# Side-chain changes in a minibinder against a Limnothrix low-complexity protein

The target was a low-complexity protein from Limnothrix.

Target sequence: MYLARSPRQWADWRAQQGDRPADLRGADLSGWRLPQWDLTGAQLQQAILDRADLQGANGSHLQGLGLRAIGMQGFGIQLRHSQAIAANFRQADLRHADLRDVSWAGVNLAEADLRGANLSRGQLARSTWAFTRAQGAILQGALLDRALVLGAEFGQLQAHGLQARELRGDRSHWAAAQLAEADLSGASLVGADFAWANLSDANLQGADLRGANLHGANLCRADLRGALLTDADWSLSITLDTLWPEP

Starting binder sequence: MKKKDDLWLIFVFFVEDGKVKAKVIIWSKRKEKGLFKFYVEGEMNHNVVEEIWKEIWKRAEKIIEEYLKQ

In silico complex, binder last:
């Protein structure tokens, strides 16, 4: 597949092939220009998309086990229902990406830009989000159990019902995040910033929140039994029916 | 003093030589440094992350138990 082809010519070629998913397994597509290309269902297992331009491309249902996409330019990319287990998106631009219903266990998103991305119902257990920019991302009902989110920026996150048990999130930033009914049980959140976050009905049992900033947070009906709160700040928080750890 | 709750298990998955691998660091929060490092690998299949994680846990638990005895 040569880079000079337009998205329209590519789509026409695929239609002539009966719309079969492209087989690009192991392909080195580094730096390729694929904006708005139709890669629906493409087989990209172990392919390399480092620094490739996939802005606005359609990668729905793609098969990306072990895909490498370091520094990929994916602004507005469609990746709904894609599988990218153990894929590497380090430093990728995924702003406003559609990542709903992804199967991305073990994915590396370190230093990626996910601002405005929609990851609703995504399966991202054991993923890496070190220093990831995800302000304003949508994570409704996503699964992030045991993810590493050291230094991640989750300000203004829309994450009702987020499942993030045993999250490794010391010093992560959650200012004004919407985390109602989230499960953060067992999470490590030492020094994390939850200023003005909505944590109503959240499960924080056993969480390590030492030094956390909970200033102005909504903690109504939050479950903090077993949590560590030494040096945490919950001034101005709302605490109706909050379940507190034993003294 | 050596305490289990001061230790993180940090792991990152990557692909090398047609296999999924994980670099694992047992990190001391208090010392702000990695105390132990090892690698685990698995075959390229849809269960590989779960399978590697189970092996990571098994090996890390053994290393941590030995460390805490000292």
């Amino acid at each position: 597949m040569y880079l000079a082809r337009s998205p329209r010519q590519w789509a026409d070629w695929r239609a002539q092939q009966g719309d079969r998913p492209a087989d690009l397994r192991g392909a080195d597509l580094s730096g390729w220009r694929l904006p708005q290309w139709d890669l629906t269902g493409a087989q990209l297992q172990q392919a390399i998309l480092d620094r490739a331009d996939l802005q606005g491309a359609n990668g729905s249902h793609l098969q990306g086990l072990g895909l490498r996409a370091i520094g990929m330019q994916g602004f507005g990319i469609q990746l709904r229902h894609s599988q990218a287990i153990a894929a590497n998106f380090r430093q990728a631009d995924l702003r406003h990406a559609d990542l709903r219903d992804v199967s991305w266990a073990g994915v590396n998103l370190a230093e990626a830009d996910l601002r405005g991305a929609n990851l609703s119902r995504g399966q991202l257990a054991r993923s890496t989000w070190a220093f990831t920019r995800a302000q304003g991302a949508i994570l409704q009902g996503a699964l992030l159990d045991r993810a590493l989110v050291l230094g991640a920026e989750f300000g203004q996150l829309q994450a009702h019902g987020l499942q993030a048990r045993e999250l490794r999130g010391d010093r992560s930033h959650w200012a004004a995040a919407q985390l109602a009914e989230a499960d953060l049980s067992g999470a490590s959140l030492v020094g994390a910033d939850f200023a003005w976050a909505n944590l109503s009905d959240a499960n924080l049992q056993g969480a390590d929140l030492r030094g956390a900033n909970l200033h102005g947070a909504n903690l109504c009906r939050a479950d903090l039994r077993g949590a560590l709160l030494t040096d945490a700040d919950w001034s101005l928080s709302i605490t109706l029916d909050t379940l507190w750890p034993e003294p | 003093m050596k305490k289990k709750d001061d230790l993180w298990l940090i792991f990152v998955f990557f692909v090398e030589d047609g296999k999924v691998k994980a670099k694992v660091i047992i990190w001391s929060k208090r010392k702000e440094k990695g105390l132990f490092k090892f690698y685990v690998e698995g075959e390229m299949n849809h269960n590989v992350v779960e399978e590697i994680w189970k092996e990571i846990w098994k090996r890390a638990e053994k290393i941590i138990e030995e460390y805490l005895k000292q």

All the structures and effects on binding described here were predicted by computation, and none was measured.

## Step 1: N45F

Replacing the binder's loop residue N45 with phenylalanine was predicted to be deleterious. Neither the starting design nor the variant could be placed reliably on the target, so no contacts explained why an aromatic ring did worse than a small amide. The starting design remained the parent.

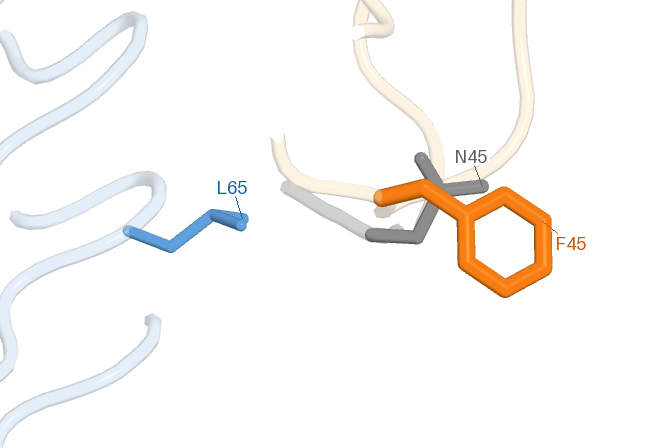
N45F near target L65, with the old side chain in gray, the new one in orange and the target in blue. Dashes in these pictures mark polar contacts in a single prediction; the text goes by what most predictions agree on, which may be fewer bonds.

## Step 2: F11Q and K29H

F11Q in the binder's first strand and K29H in a loop were together predicted to be deleterious. One swapped an aromatic side chain for a polar one, and the other replaced a flexible cation with a mostly neutral ring. With still no dependable binding mode, and both changes made at once, neither could be singled out. Both were dropped.

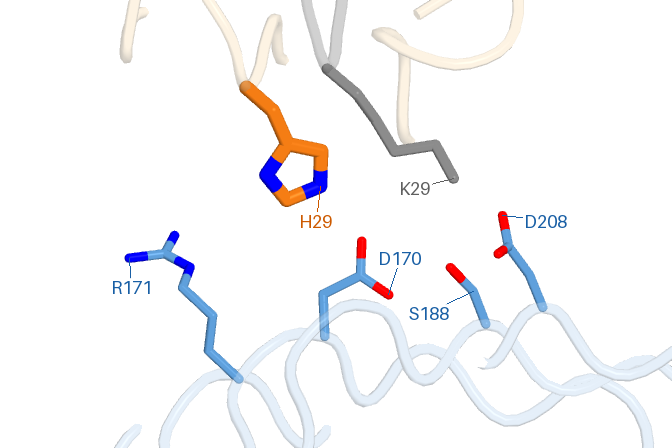
K29H with target D170, R171, S188 and D208.

## Step 3: V15A and H46N

The combination of V15A in the first strand and H46N in a loop was predicted to be strongly beneficial. The binder now took up a well-defined position, with its A15 against target G66 and its N46 against target I85.

Both new side chains were smaller than the old ones, which may have let the binder settle closer to these target loops. Glycine has no side chain, so a methyl group can lie close to its backbone. The gain belonged to the pair, however, and both changes went into the new parent.

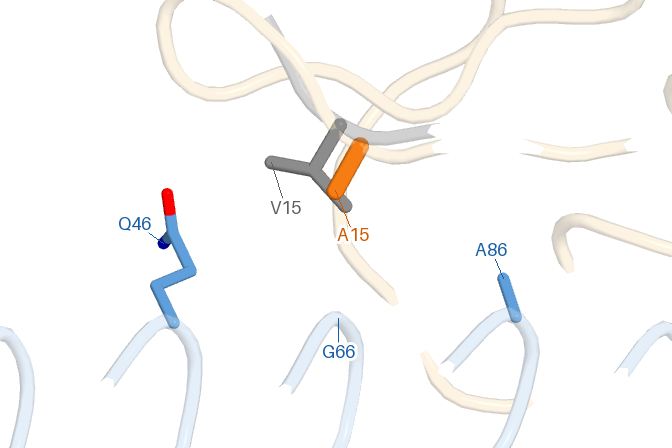
V15A with target Q46, G66 and A86.

## Step 4: F11W

Enlarging F11 to tryptophan in the binder's first strand was predicted to be deleterious. The phenylalanine had rested on target R126, whereas the tryptophan lay against target R146. Either ring can pair favorably with arginine, so the likely issue was fit, with the bulkier indole less suited to the spot beside R126. The parent kept F11.

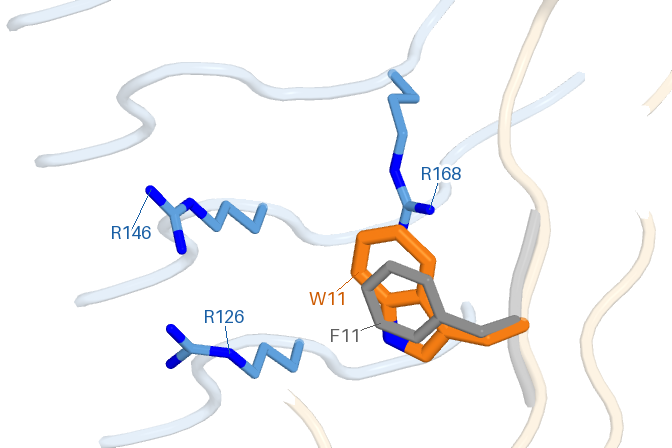
F11W among target R126, R146 and R168.

## Step 5: G18Y

The prediction for the loop change G18Y was deleterious. Glycine had only grazed target Q46, while tyrosine packed against it, and a salt bridge appeared between binder D5 and target R210. These added contacts did not explain the result. Possibly the loop needed the backbone freedom of glycine, which was retained.

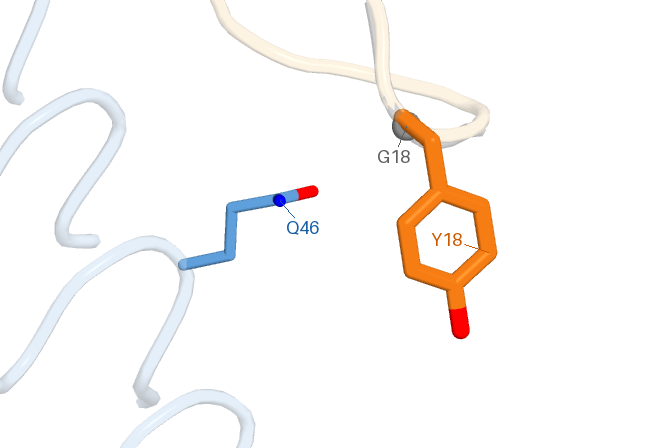
G18Y beside target Q46.

## Step 6: D5E

D5E, in the loop near the binder's N-terminus, was predicted to be beneficial. Aspartate had made only marginal contact with target R210, but with glutamate there was a backbone hydrogen bond between the two residues. As the charge was unchanged, the extra methylene may have helped the loop sit better against the target. E5 was carried forward.

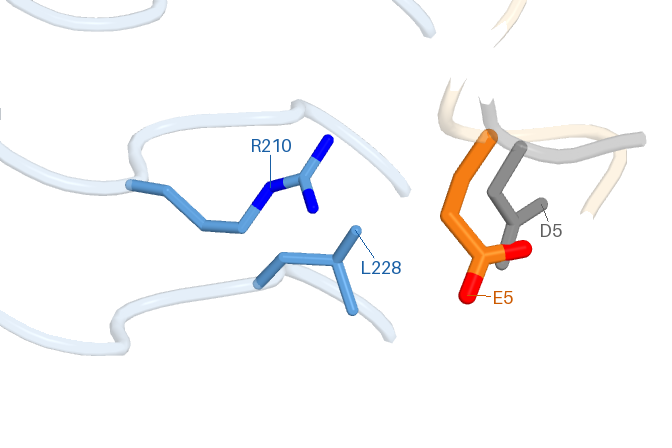
D5E with target R210 and L228.

## Step 7: E5R

Reversing the charge at the same position with E5R was predicted to be neutral. The backbone hydrogen bond to target R210 gave way to a close approach of two positive charges, which would ordinarily be unfavorable. Since glutamate had improved on aspartate and arginine roughly matched glutamate, length seemed to matter more here than charge. The parent stayed as it was.

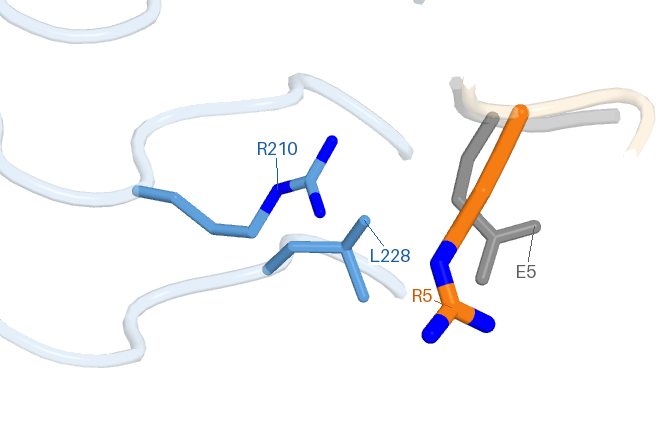
E5R with target R210 and L228.

## Step 8: V12A and N46E

Pairing V12A in the first strand with the loop change N46E was predicted to be strongly deleterious. Binder V12 had brushed target N108 and T128, and alanine kept only the light contact with T128. Binder N46 had sat against target I85, while glutamate merely skimmed I85 and L65.

The effects spread further. Binder W8 shifted from target L148 and L150 to S188, and binder K29 lost its salt bridge with target D170. A carboxylate beside hydrophobic residues could have unsettled the interface, as could the loss of a strand-favoring valine. The step did not separate the two, and neither was kept.

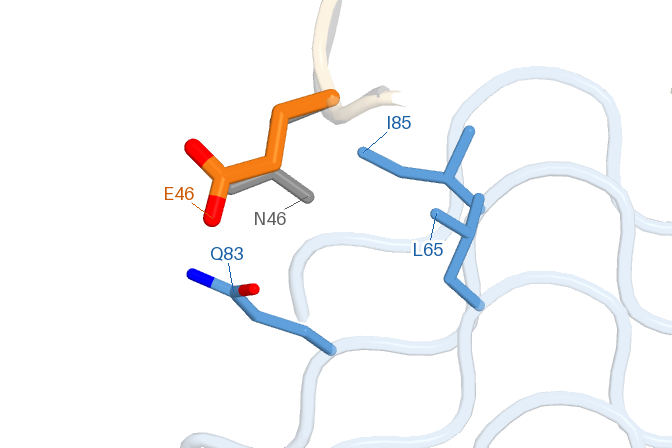
N46E with target L65, Q83 and I85.

## Step 9: L9K

L9K, in the first strand, was predicted to be highly deleterious. Binder L9 had shared a backbone hydrogen bond with target R168, but the lysine variant had no reliable placement at all. Lysine may have removed hydrophobic support for the strand while bringing a positive charge toward an arginine-rich surface. The change was discarded.

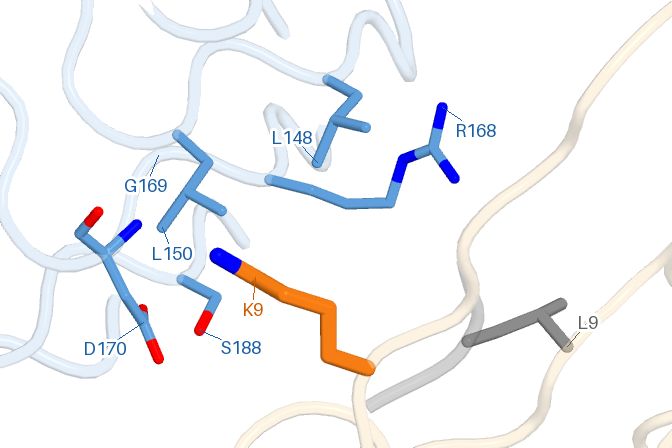
L9K overlaid on the parent's pose, with target L148, L150, R168, D170 and S188 among the residues drawn.

## Step 10: L9H

Histidine at the same site, L9H, was predicted to be deleterious, though less so than lysine. The backbone hydrogen bond to target R168 survived, so that contact did not account for the decline. Taken together, the two variants suggested that leucine's hydrophobic side chain mattered, with a polar ring tolerated better than a full charge. L9 stayed.

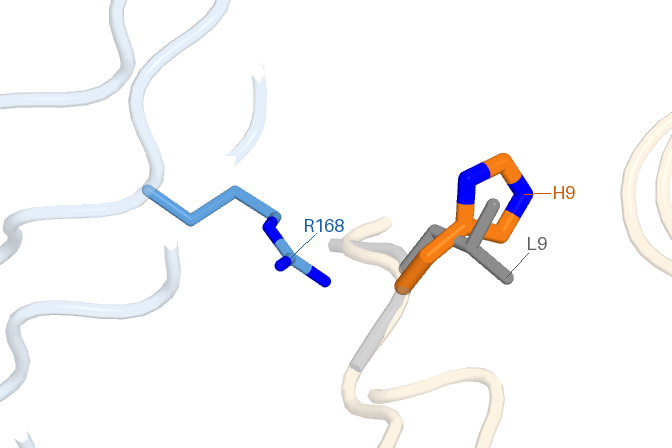
L9H beside target R168.

## Step 11: V49W

In the binder's helix, V49W was predicted to be severely deleterious. Valine had nestled among target I85, A105, G106 and R126, and with tryptophan the model no longer settled on a binding mode. A site that enclosed a small branched side chain probably had no room for an indole. The parent retained V49.

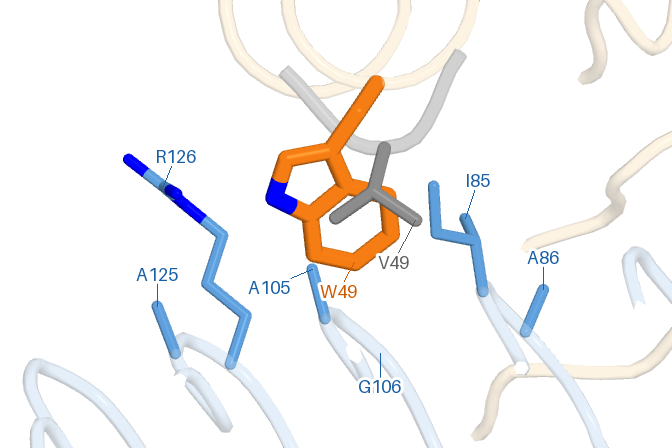
V49W overlaid on the parent's pose, with target I85, A86, A105, G106, A125 and R126.

## Step 12: W53Q

A large deleterious effect was predicted for W53Q, one turn along the helix. The tryptophan had lain against target R126 and R146, whereas the glutamine variant could not be positioned with confidence. A broad aromatic face can offer arginines both packing and cation–π interactions, which an amide presumably could not replace. W53 was kept.

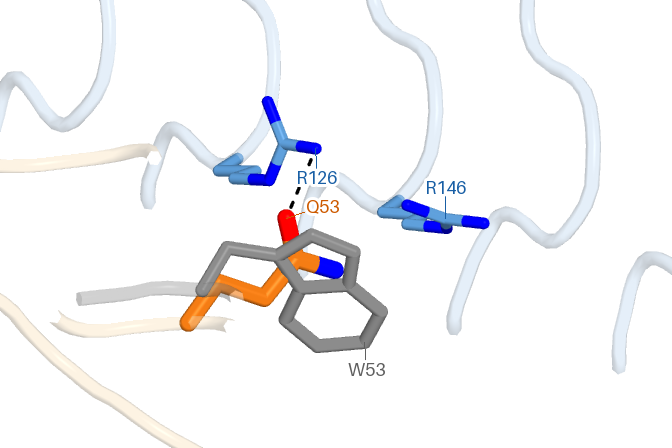
W53Q overlaid on the parent's pose, with target R126 and R146.

## Step 13: W8L

Trimming the first strand's W8 to leucine was predicted to be beneficial. Tryptophan had contacted target L148, L150, R168 and D170, while leucine touched only R168. Binder K29 also lost its salt bridge with target D170.

These losses gave no obvious reason for an improvement. Perhaps the smaller side chain let the strand lie against the target with less strain. L8 became part of the parent.

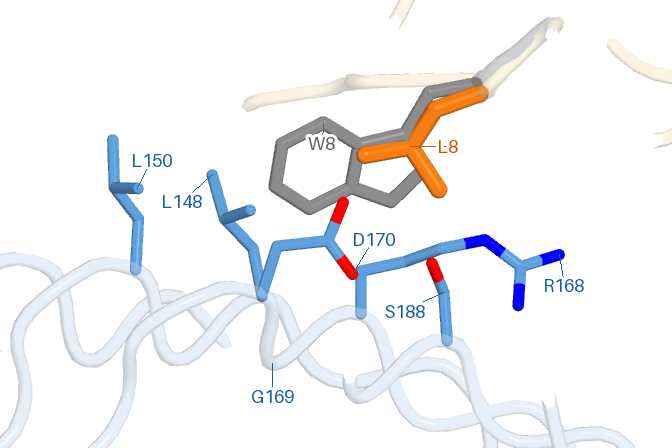
W8L with target L148, L150, R168, G169, D170 and S188.

## Step 14: A15G

Removing a methyl group from the first strand with A15G was predicted to be deleterious. Alanine had rested on target G66, but glycine made no lasting contact with the target. Binder M44 picked up a contact with G66, apparently without making up the difference. The methyl probably filled a small space, and glycine may also have loosened the strand. The parent kept A15.

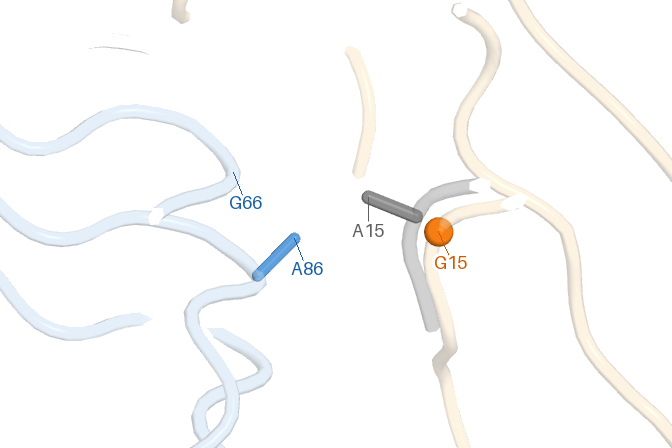
A15G with target G66 and A86.

## Step 15: E32Y

E32Y, in the binder's third strand, came out as neutral in the prediction. Glutamate had formed a salt bridge with target R171, which tyrosine only just reached. The bridge therefore seemed to contribute little, as is common for ion pairs that compete with water. E32 remained.

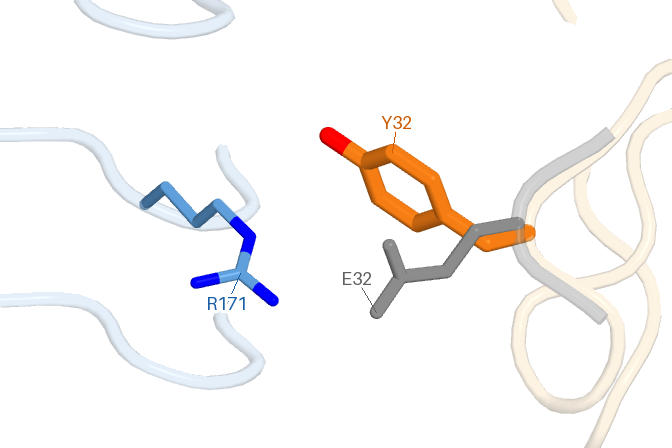
E32Y beside target R171.

## The resulting design

The best design overall carried D5E, W8L, V15A and H46N. It was predicted to bind far better than the start, and its interface was modelled with confidence.

Final binder sequence: MKKKEDLLLIFVFFAEDGKVKAKVIIWSKRKEKGLFKFYVEGEMNNNVVEEIWKEIWKRAEKIIEEYLKQ

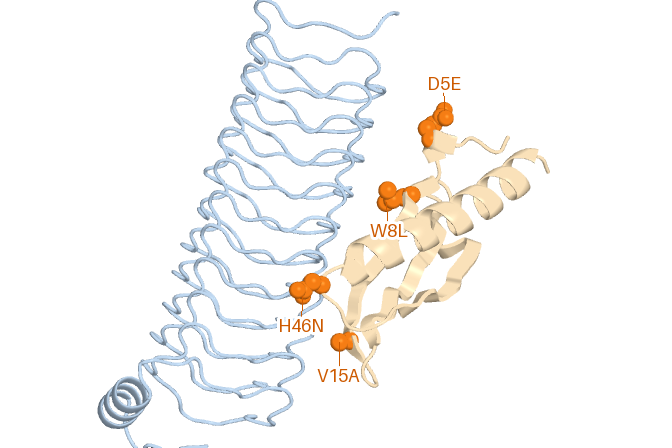
The whole final complex, with the target in pale blue, the binder in pale orange and the side chains that differ from the start as orange spheres.

## What this target wants from a binder

The predictions favored a binder that laid closely fitting, mostly nonpolar side chains across the target's loops. On the helix, that meant a compact V49 among target I85, A105, G106 and R126, and an aromatic W53 against target R126 and R146. On the first strand, they preferred leucine to tryptophan at position 8 beside target R168, phenylalanine to tryptophan at 11 beside R126, and alanine to glycine at 15 over G66. Hydrophobic L9 also mattered, perhaps as support for the strand.

In the binder's loops, the predictions favored glycine at 18 and a side chain longer than aspartate at 5, near target R210. Small, neutral N46 against target I85 was part of the favored combination, although it was never tested alone. Binder I10, V12, F13, V20 and M44 supplied further packing, and K29 bonded to target S188 and D208, but their individual contributions were not isolated.

The changes predicted to be worth avoiding were extra bulk at binder positions 11, 18 and 49, polar replacements at 9 and 53, and the V12A and N46E pair. Charge at 5 and 32 made little difference. On this surface, a good fit appeared to count for more in predicted binding than added contacts.